Fitting a nanobody to a LuxR family regulator

How can a binder cover oily side chains while also satisfying the charged ones next to them? That is the problem posed by this largely helical site on a LuxR family transcriptional regulator from Corynebacterium, where leucines lie among lysine, arginine and glutamate. All structures and binding outcomes here come from a structure prediction model, and none has been measured in an experiment.

The target sequence is: MSVPEKALSVPALSKRELEVVLTWLTSVSKREVGKLLGVSEDTVRTHIARVRGKYMSVGRPASTKSDLMLRLMQDGFFDHRNA

The starting nanobody, 119 residues long, is: QVKLEESGGGLVQAGRSLRLSCAASEHIINFLWMGWFRQAPGKERESVAVIHPLSSSISYADSVKGRFTISRDNAKKTLYLQMNSLKPEDTAVYYCAALRLFIDLGISWGQGTQVTVSS

Co-folded model of the target and the binder:
Amino acid sequence: MSVPEKALSVPALSKRELEVVLTWLTSVSKREVGKLLGVSEDTVRTHIARVRGKYMSVGRPASTKSDLMLRLMQDGFFDHRNA
Amino acid sequence: QVKLEESGGGLVQAGRSLRLSCAASEHIINFLWMGWFRQAPGKERESVAVIHPLSSSISYADSVKGRFTISRDNAKKTLYLQMNSLKPEDTAVYYCAALRLFIDLGISWGQGTQVTVSS
Repeated sequence: MSVPEKALSVPALSKRELEVVLTWLTSVSKREVGKLLGVSEDTVRTHIARVRGKYMSVGRPASTKSDLMLRLMQDGFFDHRNA
Repeated sequence: QVKLEESGGGLVQAGRSLRLSCAASEHIINFLWMGWFRQAPGKERESVAVIHPLSSSISYADSVKGRFTISRDNAKKTLYLQMNSLKPEDTAVYYCAALRLFIDLGISWGQGTQVTVSS
């Protein structure tokens, strides 16, 4: 009997959470994301923390920005590779 | 790649109105966000108004709330900024910008259109 490959559990991210974290991956700082989206840096921080918490809850921690980028790519939310 | 082209800038007296347009090469529903930004000489670029098609939310800078309105015409792939009650401090180059969903990650910027508000 073969061991089944683990299916990726994709957390339920809100549309707002996606807007914030995907923008954050294009900039250098949470302050800059706040300026780009017209929201406070605290709002940016809170949304990133929620996204990270959601990934933790499905057993796929995203403790670093690089980890989060990988998770979002695996789940089809972020794809910078063309054709 | 997304192409964005602004128009509608110019010289106006304080208290008057202008409407800016930004024609996009893609449907606006494909963007994670799209919006208007401005940069005055010697200052950092700041957001003015941003739409978020996924959540249907709109964000405005505090300095323009109640005076500026962002809107769109999906059929024409065009974003608008209606600027009422203009003040000299609104003088800046106005840029259209957008971030596309799910294909690549990079902010697309227009060339900018000058808005000058005289007292």

Numbering runs sequentially along each chain and follows no antibody scheme. Of the binder's three variable loops, CDR1 rests Leu32 on target Glu19 and Leu22, while Trp33 hydrogen bonds to target Thr23. CDR2 meets target Lys15, Arg16, Glu19 and Leu37, and CDR3 covers Leu25, Thr26, Leu36, Phe77 and Phe78. The binder's framework adds contacts at target Lys35 and Leu36.

Each trial mutates the working design, the best binder so far, and is compared with it.

What does Pro53Leu do in CDR2? Prediction: computed binding goes up. The proline has no lasting contact, and the leucine only grazes target Glu19. The gains are next door, where binder His52 hydrogen bonds to the backbone of target Leu37, and binder Leu54 leans on Glu19 and bonds to it through its own backbone. Removing proline's ring probably lets the loop settle differently. Leu53 joins the working design.

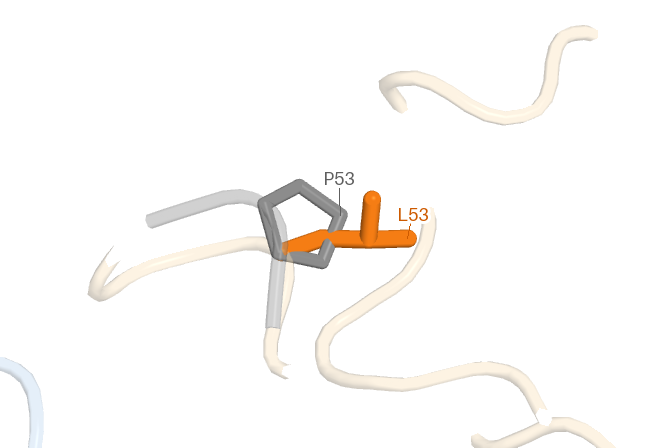
Pro53Leu, with the old side chain gray and the new one orange; target residues, blue in these close-ups, are too distant to be drawn here. Only one of the repeated predictions is pictured each time, with dashes for its possible hydrogen bonds; the text goes by what most predictions agree on, which may be fewer bonds.

How does Ile103Pro fare in CDR3? Prediction: it ranks about the same. Either residue just brushes target Asp79, so little seems to depend on this side chain. Binder Phe102 and Ile107 lose contact with target Phe77 and Leu36, respectively, at no evident cost. Ile103 stays.

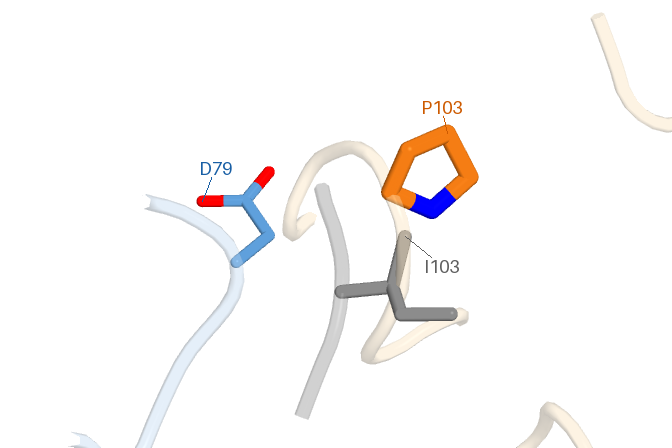
Ile103Pro beside target Asp79.

Does Ser57Thr, an added methyl group in CDR2, matter? Prediction: the calculation disfavors it. The serine lightly touches target Arg16, while the threonine variant cannot be placed reliably on the target. So faint an original contact does not explain the decline, and Ser57 is kept.

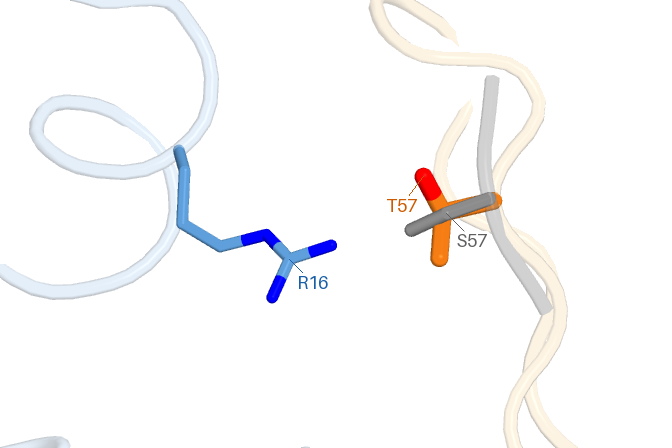
Ser57Thr near target Arg16, with the variant laid onto the earlier pose.

What follows from Leu32Glu in CDR1? Prediction: it is expected to reduce affinity. The leucine lies against target Glu19 and Leu22, and the variant has no dependable pose. In the existing arrangement, a carboxylate would sit beside another acid and a hydrophobic side chain, probably a poor match for both. Leu32 remains.

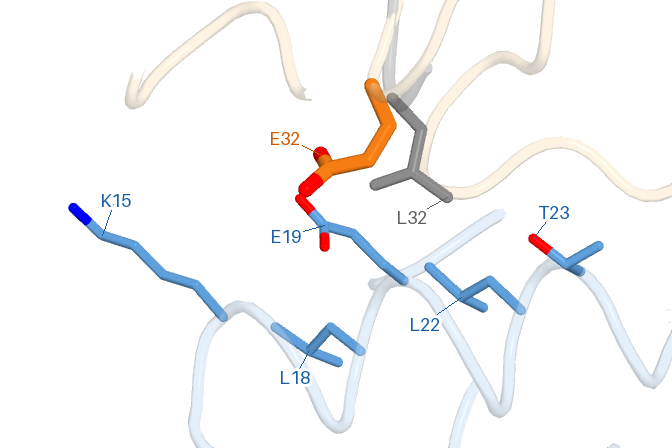
Leu32Glu laid onto the earlier pose, near target Lys15, Leu18, Glu19, Leu22 and Thr23.

What about the pair Leu54Phe/Ile107Met? Prediction: it ranks worse. In CDR2, Leu54 nestles against target Lys15, Leu18 and Glu19, and in CDR3, Ile107 rests on target Leu36. Both replacements remain hydrophobic but differ in shape, and the model finds no convincing complex. Either or both could be responsible, and neither is adopted.

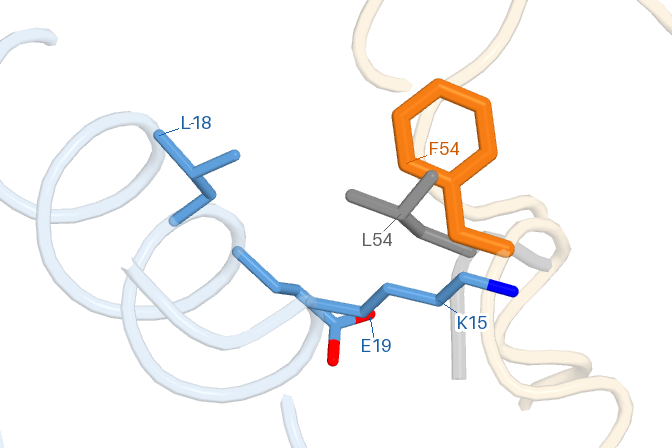
Leu54Phe with target Lys15, Leu18 and Glu19.

How does the shorter acid of Leu32Asp behave? Prediction: computed binding is essentially unchanged, but the binder adopts a different pose. The leucine's contacts with target Glu19 and Leu22 give way to a glancing one between the aspartate and target Thr26. A similar rank therefore does not show that the original niche accepts an acid. The working design keeps Leu32.

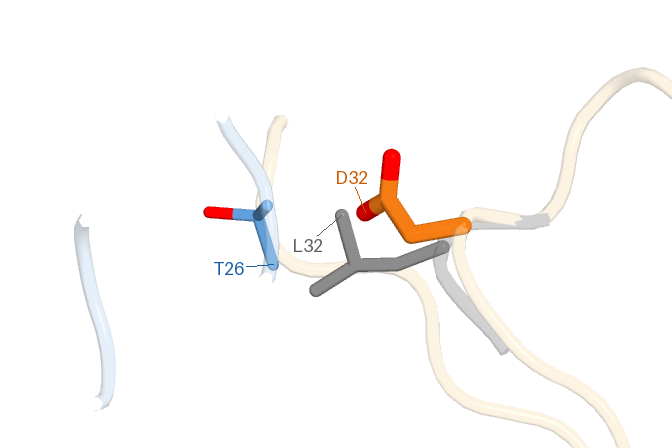
Leu32Asp near target Thr26, with the old binder laid onto the new pose.

What happens with Leu54His alone? Prediction: computed binding goes down sharply, and no reliable pose emerges. The leucine offers a nonpolar surface to target Leu18 and the carbon stems of Lys15 and Glu19, while its backbone bonds to Glu19. A flat, more polar ring may fit this spot badly, and a dislike of rings would also agree with the phenylalanine pair. Leu54 is retained.

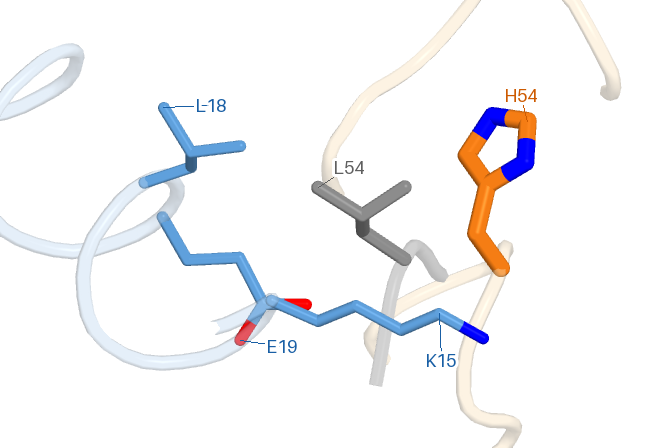
Leu54His laid onto the earlier pose, beside target Lys15, Leu18 and Glu19.

How does CDR2 respond to His52Pro? Prediction: the variant is disfavored. The histidine sits against target Glu19 and Leu37 and hydrogen bonds to the Leu37 backbone, whereas the proline variant has no trustworthy placement. Proline removes that side chain and also restricts the backbone, which may distort the loop. It is not carried forward.

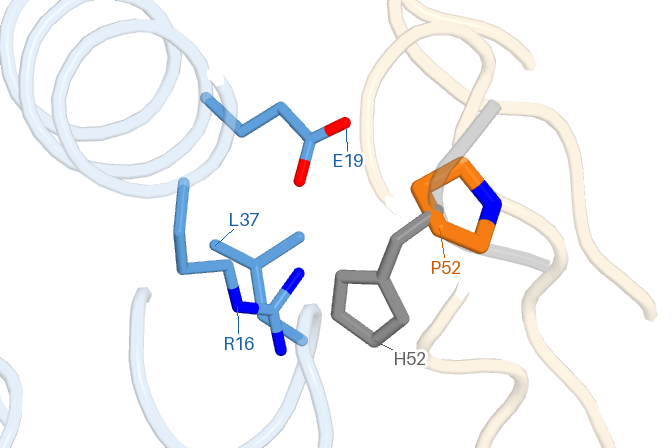
His52Pro with target Arg16, Glu19 and Leu37.

What is the effect of Phe102Ala in CDR3? Prediction: the ranking holds level. The phenylalanine meets target Phe77, while the alanine makes no persistent contact. An aromatic pairing can look valuable, yet this one appears dispensable. With nothing gained, Phe102 stays.

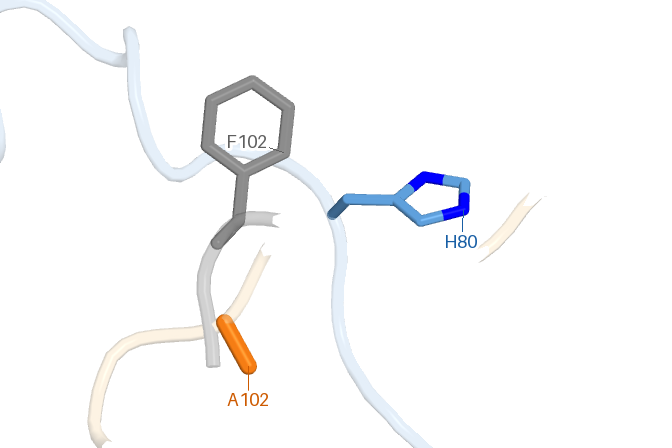
Phe102Ala near target His80, with the old binder laid onto the new pose.

What does Gly106Trp do in the same loop? Prediction: the modelled interface improves. The glycine has no stable contact, but the tryptophan reaches Asn82 and Ala83 at the target's C-terminus, and binder Phe102 now meets target Leu22. The broad ring may help by covering extra surface, by shaping CDR3, or both. Trp106 enters the working design.

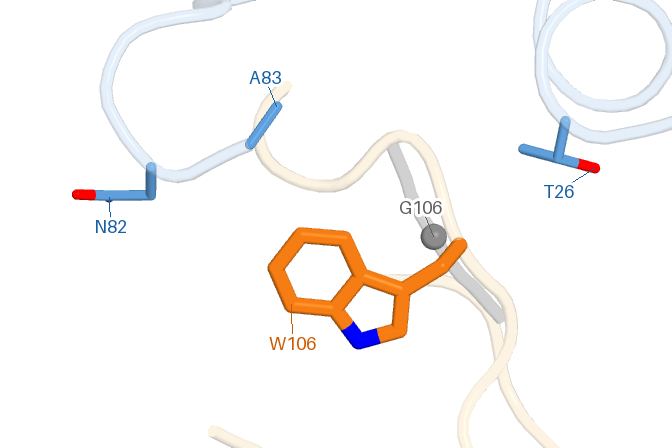
Gly106Trp with target Thr26, Asn82 and Ala83.

And Leu101Tyr, also in CDR3? Prediction: computed binding shows no real change. Unlike the leucine, which has no regular partner, the tyrosine lies on target Leu22. However, binder Phe102 leaves Leu22, and Trp106 leaves target Asn82. This looks like an exchange of contacts with no net benefit, so Leu101 remains.

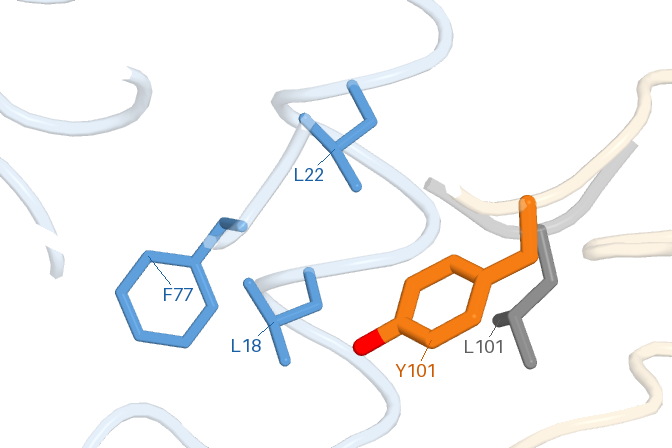
Leu101Tyr with target Leu18, Leu22 and Phe77.

What comes of Leu32Val/His52Gly, which shrinks a residue in both CDR1 and CDR2? Prediction: the pair is expected to enhance affinity greatly. Val32 keeps the contact with target Glu19 but gives up Leu22. Gly52 only skims target Arg16 and Glu19, losing the histidine's packing and its bond to the Leu37 backbone.

Around them, binder Val50 now meets target Leu37, the Leu53 backbone bonds to Glu19, and Ser55 rests on Arg16. Binder Trp33 loses its packing on target Thr23, though not its hydrogen bond, and Phe102 releases Leu22 and Phe77. Less bulk plausibly lets CDR2 seat more closely, which would suggest that proline's rigidity mattered more at 52 than the missing histidine. Neither mutation can be credited separately, and both pass into the working design.

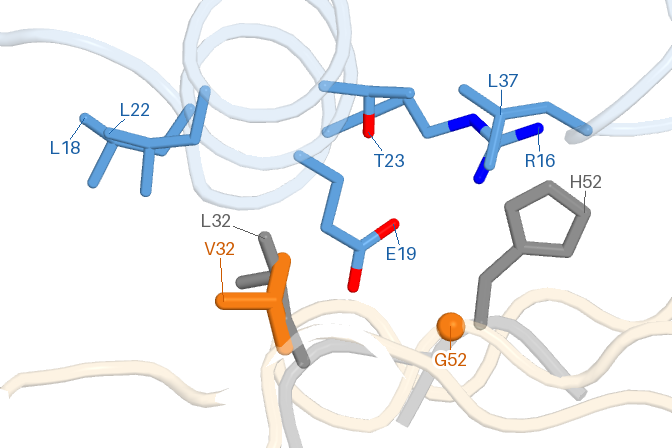
Leu32Val/His52Gly among target Arg16, Leu18, Glu19, Leu22, Thr23 and Leu37.

Where does Trp33Ser/Gly52Asn lead? Prediction: it ranks far worse, without a credible pose. Trp33 both hydrogen bonds to target Thr23 and covers Leu36 and Leu37, a span that serine cannot match. Asparagine, meanwhile, adds a side chain where glycine just grazes target Arg16 and Glu19. Lost packing and renewed crowding are both possible causes, and the pair is set aside.

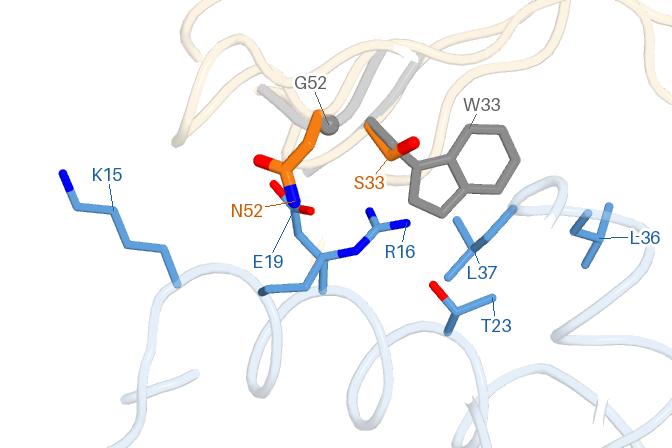
Trp33Ser/Gly52Asn laid onto the earlier pose, near target Arg16, Glu19, Thr23, Leu36 and Leu37.

What changes with Ile107Thr in CDR3? Prediction: the modelled interface deteriorates. The isoleucine sits firmly on target Thr26 and Leu36, which the smaller, more polar threonine scarcely reaches. Binder Leu54 also loses its contact with target Lys15, as does Leu105 with Leu22. Isoleucine's nonpolar bulk and shape seem to suit this patch, and it stays.

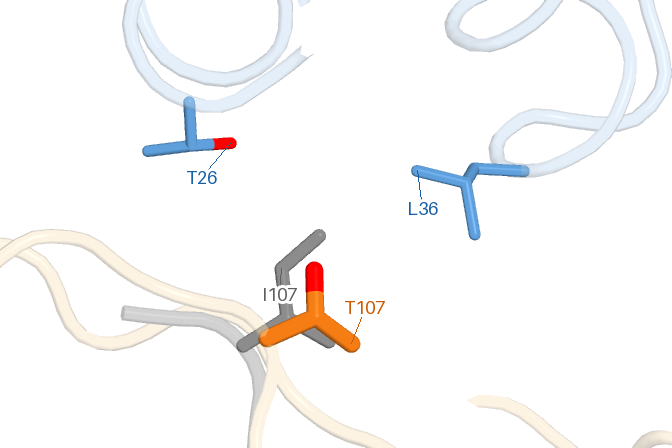
Ile107Thr with target Thr26 and Leu36.

How does Ser57Gly compare? Prediction: computed binding goes down. The serine's faint touch on target Arg16 disappears, and binder Val50 loses target Leu37, although Phe102 regains target Phe77. Glycine may loosen this end of CDR2, so the cost could be indirect. Ser57 is kept.

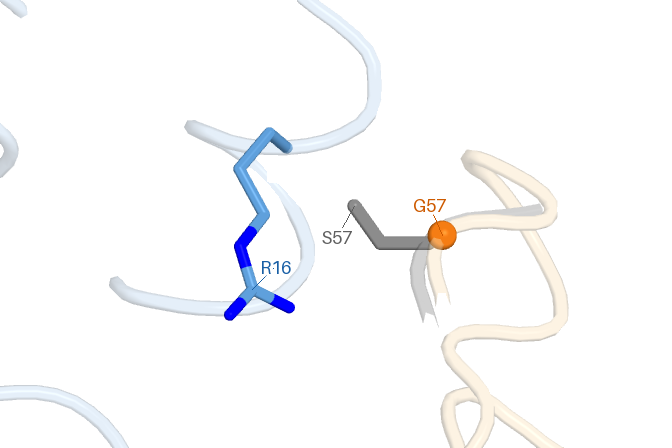
Ser57Gly near target Arg16.

What about Ser57Tyr at the same position? Prediction: it ranks on a par with the working design. The tyrosine lies against target Arg16, which serine only brushes. Aromatic rings often pair well with arginine, but no advantage appears here. Since threonine and glycine rank worse, size alone cannot explain this position. The serine stays.

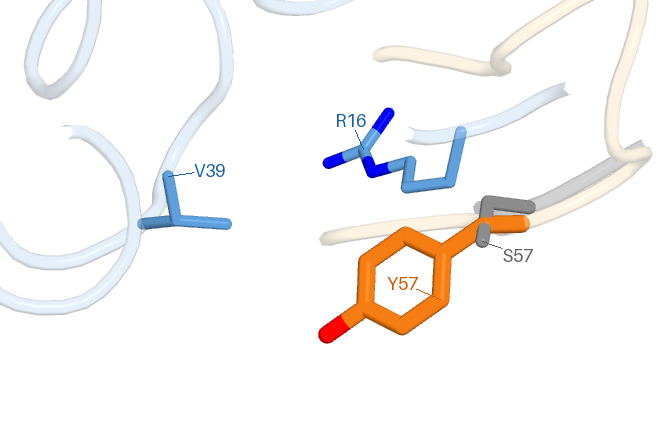
Ser57Tyr with target Arg16 and Val39.

What does Ser55Gly do in CDR2? Prediction: the calculation strongly disfavors it. The serine rests on target Lys15 and Arg16 and bonds to Glu19 through both its hydroxyl and its backbone. Glycine preserves only the backbone bond, and binder Val50 loses target Leu37. The hydroxyl probably helps secure the loop around the carboxylate, though glycine's flexibility may also contribute. Ser55 is retained.

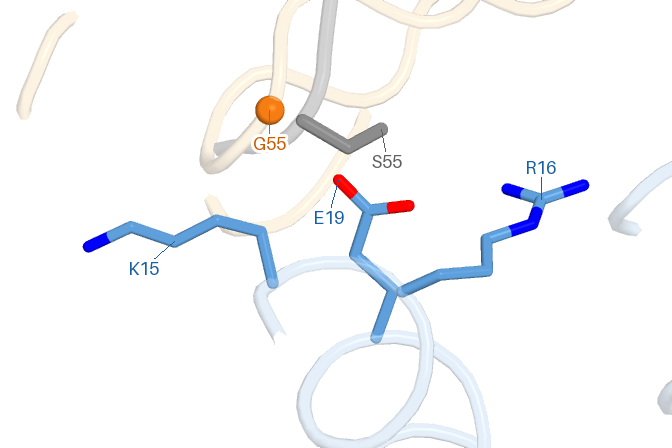
Ser55Gly with target Lys15, Arg16 and Glu19.

The best design overall carries Leu32Val/His52Gly/Pro53Leu/Gly106Trp. It ranks far better than the starting nanobody, and its predicted interface is moderately confident.

Its sequence is: QVKLEESGGGLVQAGRSLRLSCAASEHIINFVWMGWFRQAPGKERESVAVIGLLSSSISYADSVKGRFTISRDNAKKTLYLQMNSLKPEDTAVYYCAALRLFIDLWISWGQGTQVTVSS

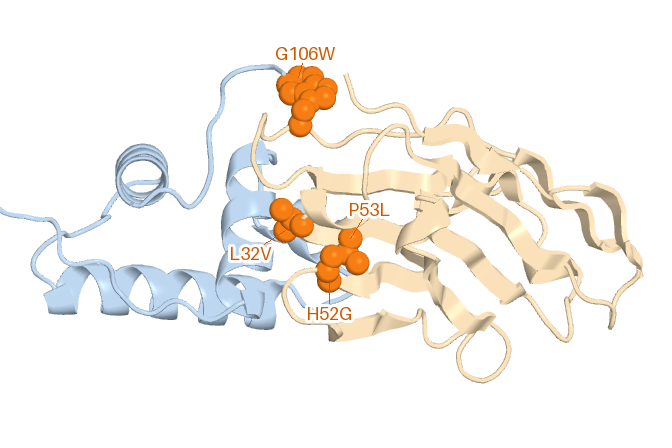
The final complex, with the target pale blue, the binder pale orange and side chains that differ from the start shown as orange spheres.

What, then, does this target want from a binder? The predictions favor a CDR2 that surrounds target Glu19 with hydrogen bonds, from the backbones of Leu53, Leu54 and Ser55 and from the Ser55 hydroxyl. They favor an aliphatic side chain at binder position 54, leucine over proline at 53, and the compact combination of Val32 with Gly52.

The target's leucines are met by nonpolar surface. In the final model, binder Trp33 covers Leu36 and Leu37 while bonding to Thr23, Val50 meets Leu37, and Ile107 lies on Thr26 and Leu36. Binder Leu99 and Leu105 cover target Leu22, framework Phe37 and Trp109 add to the packing on Leu36, and Glu44 forms a salt bridge with target Lys35, although those positions go untested. Tryptophan at binder position 106 is favored when introduced, but it is not among the final contacts, so its role is uncertain.

The calculations argue against glutamate at binder position 32, proline at 52, histidine at 54, glycine at 55, threonine or glycine at 57, and threonine at 107. The pairs Trp33Ser/Gly52Asn and Leu54Phe/Ile107Met are disfavored too. The substitutions tried at 101 to 103 make little difference, so the predictions favor protecting the hydrogen bonds to target Glu19 and the packing on its leucines over adding contacts at those positions.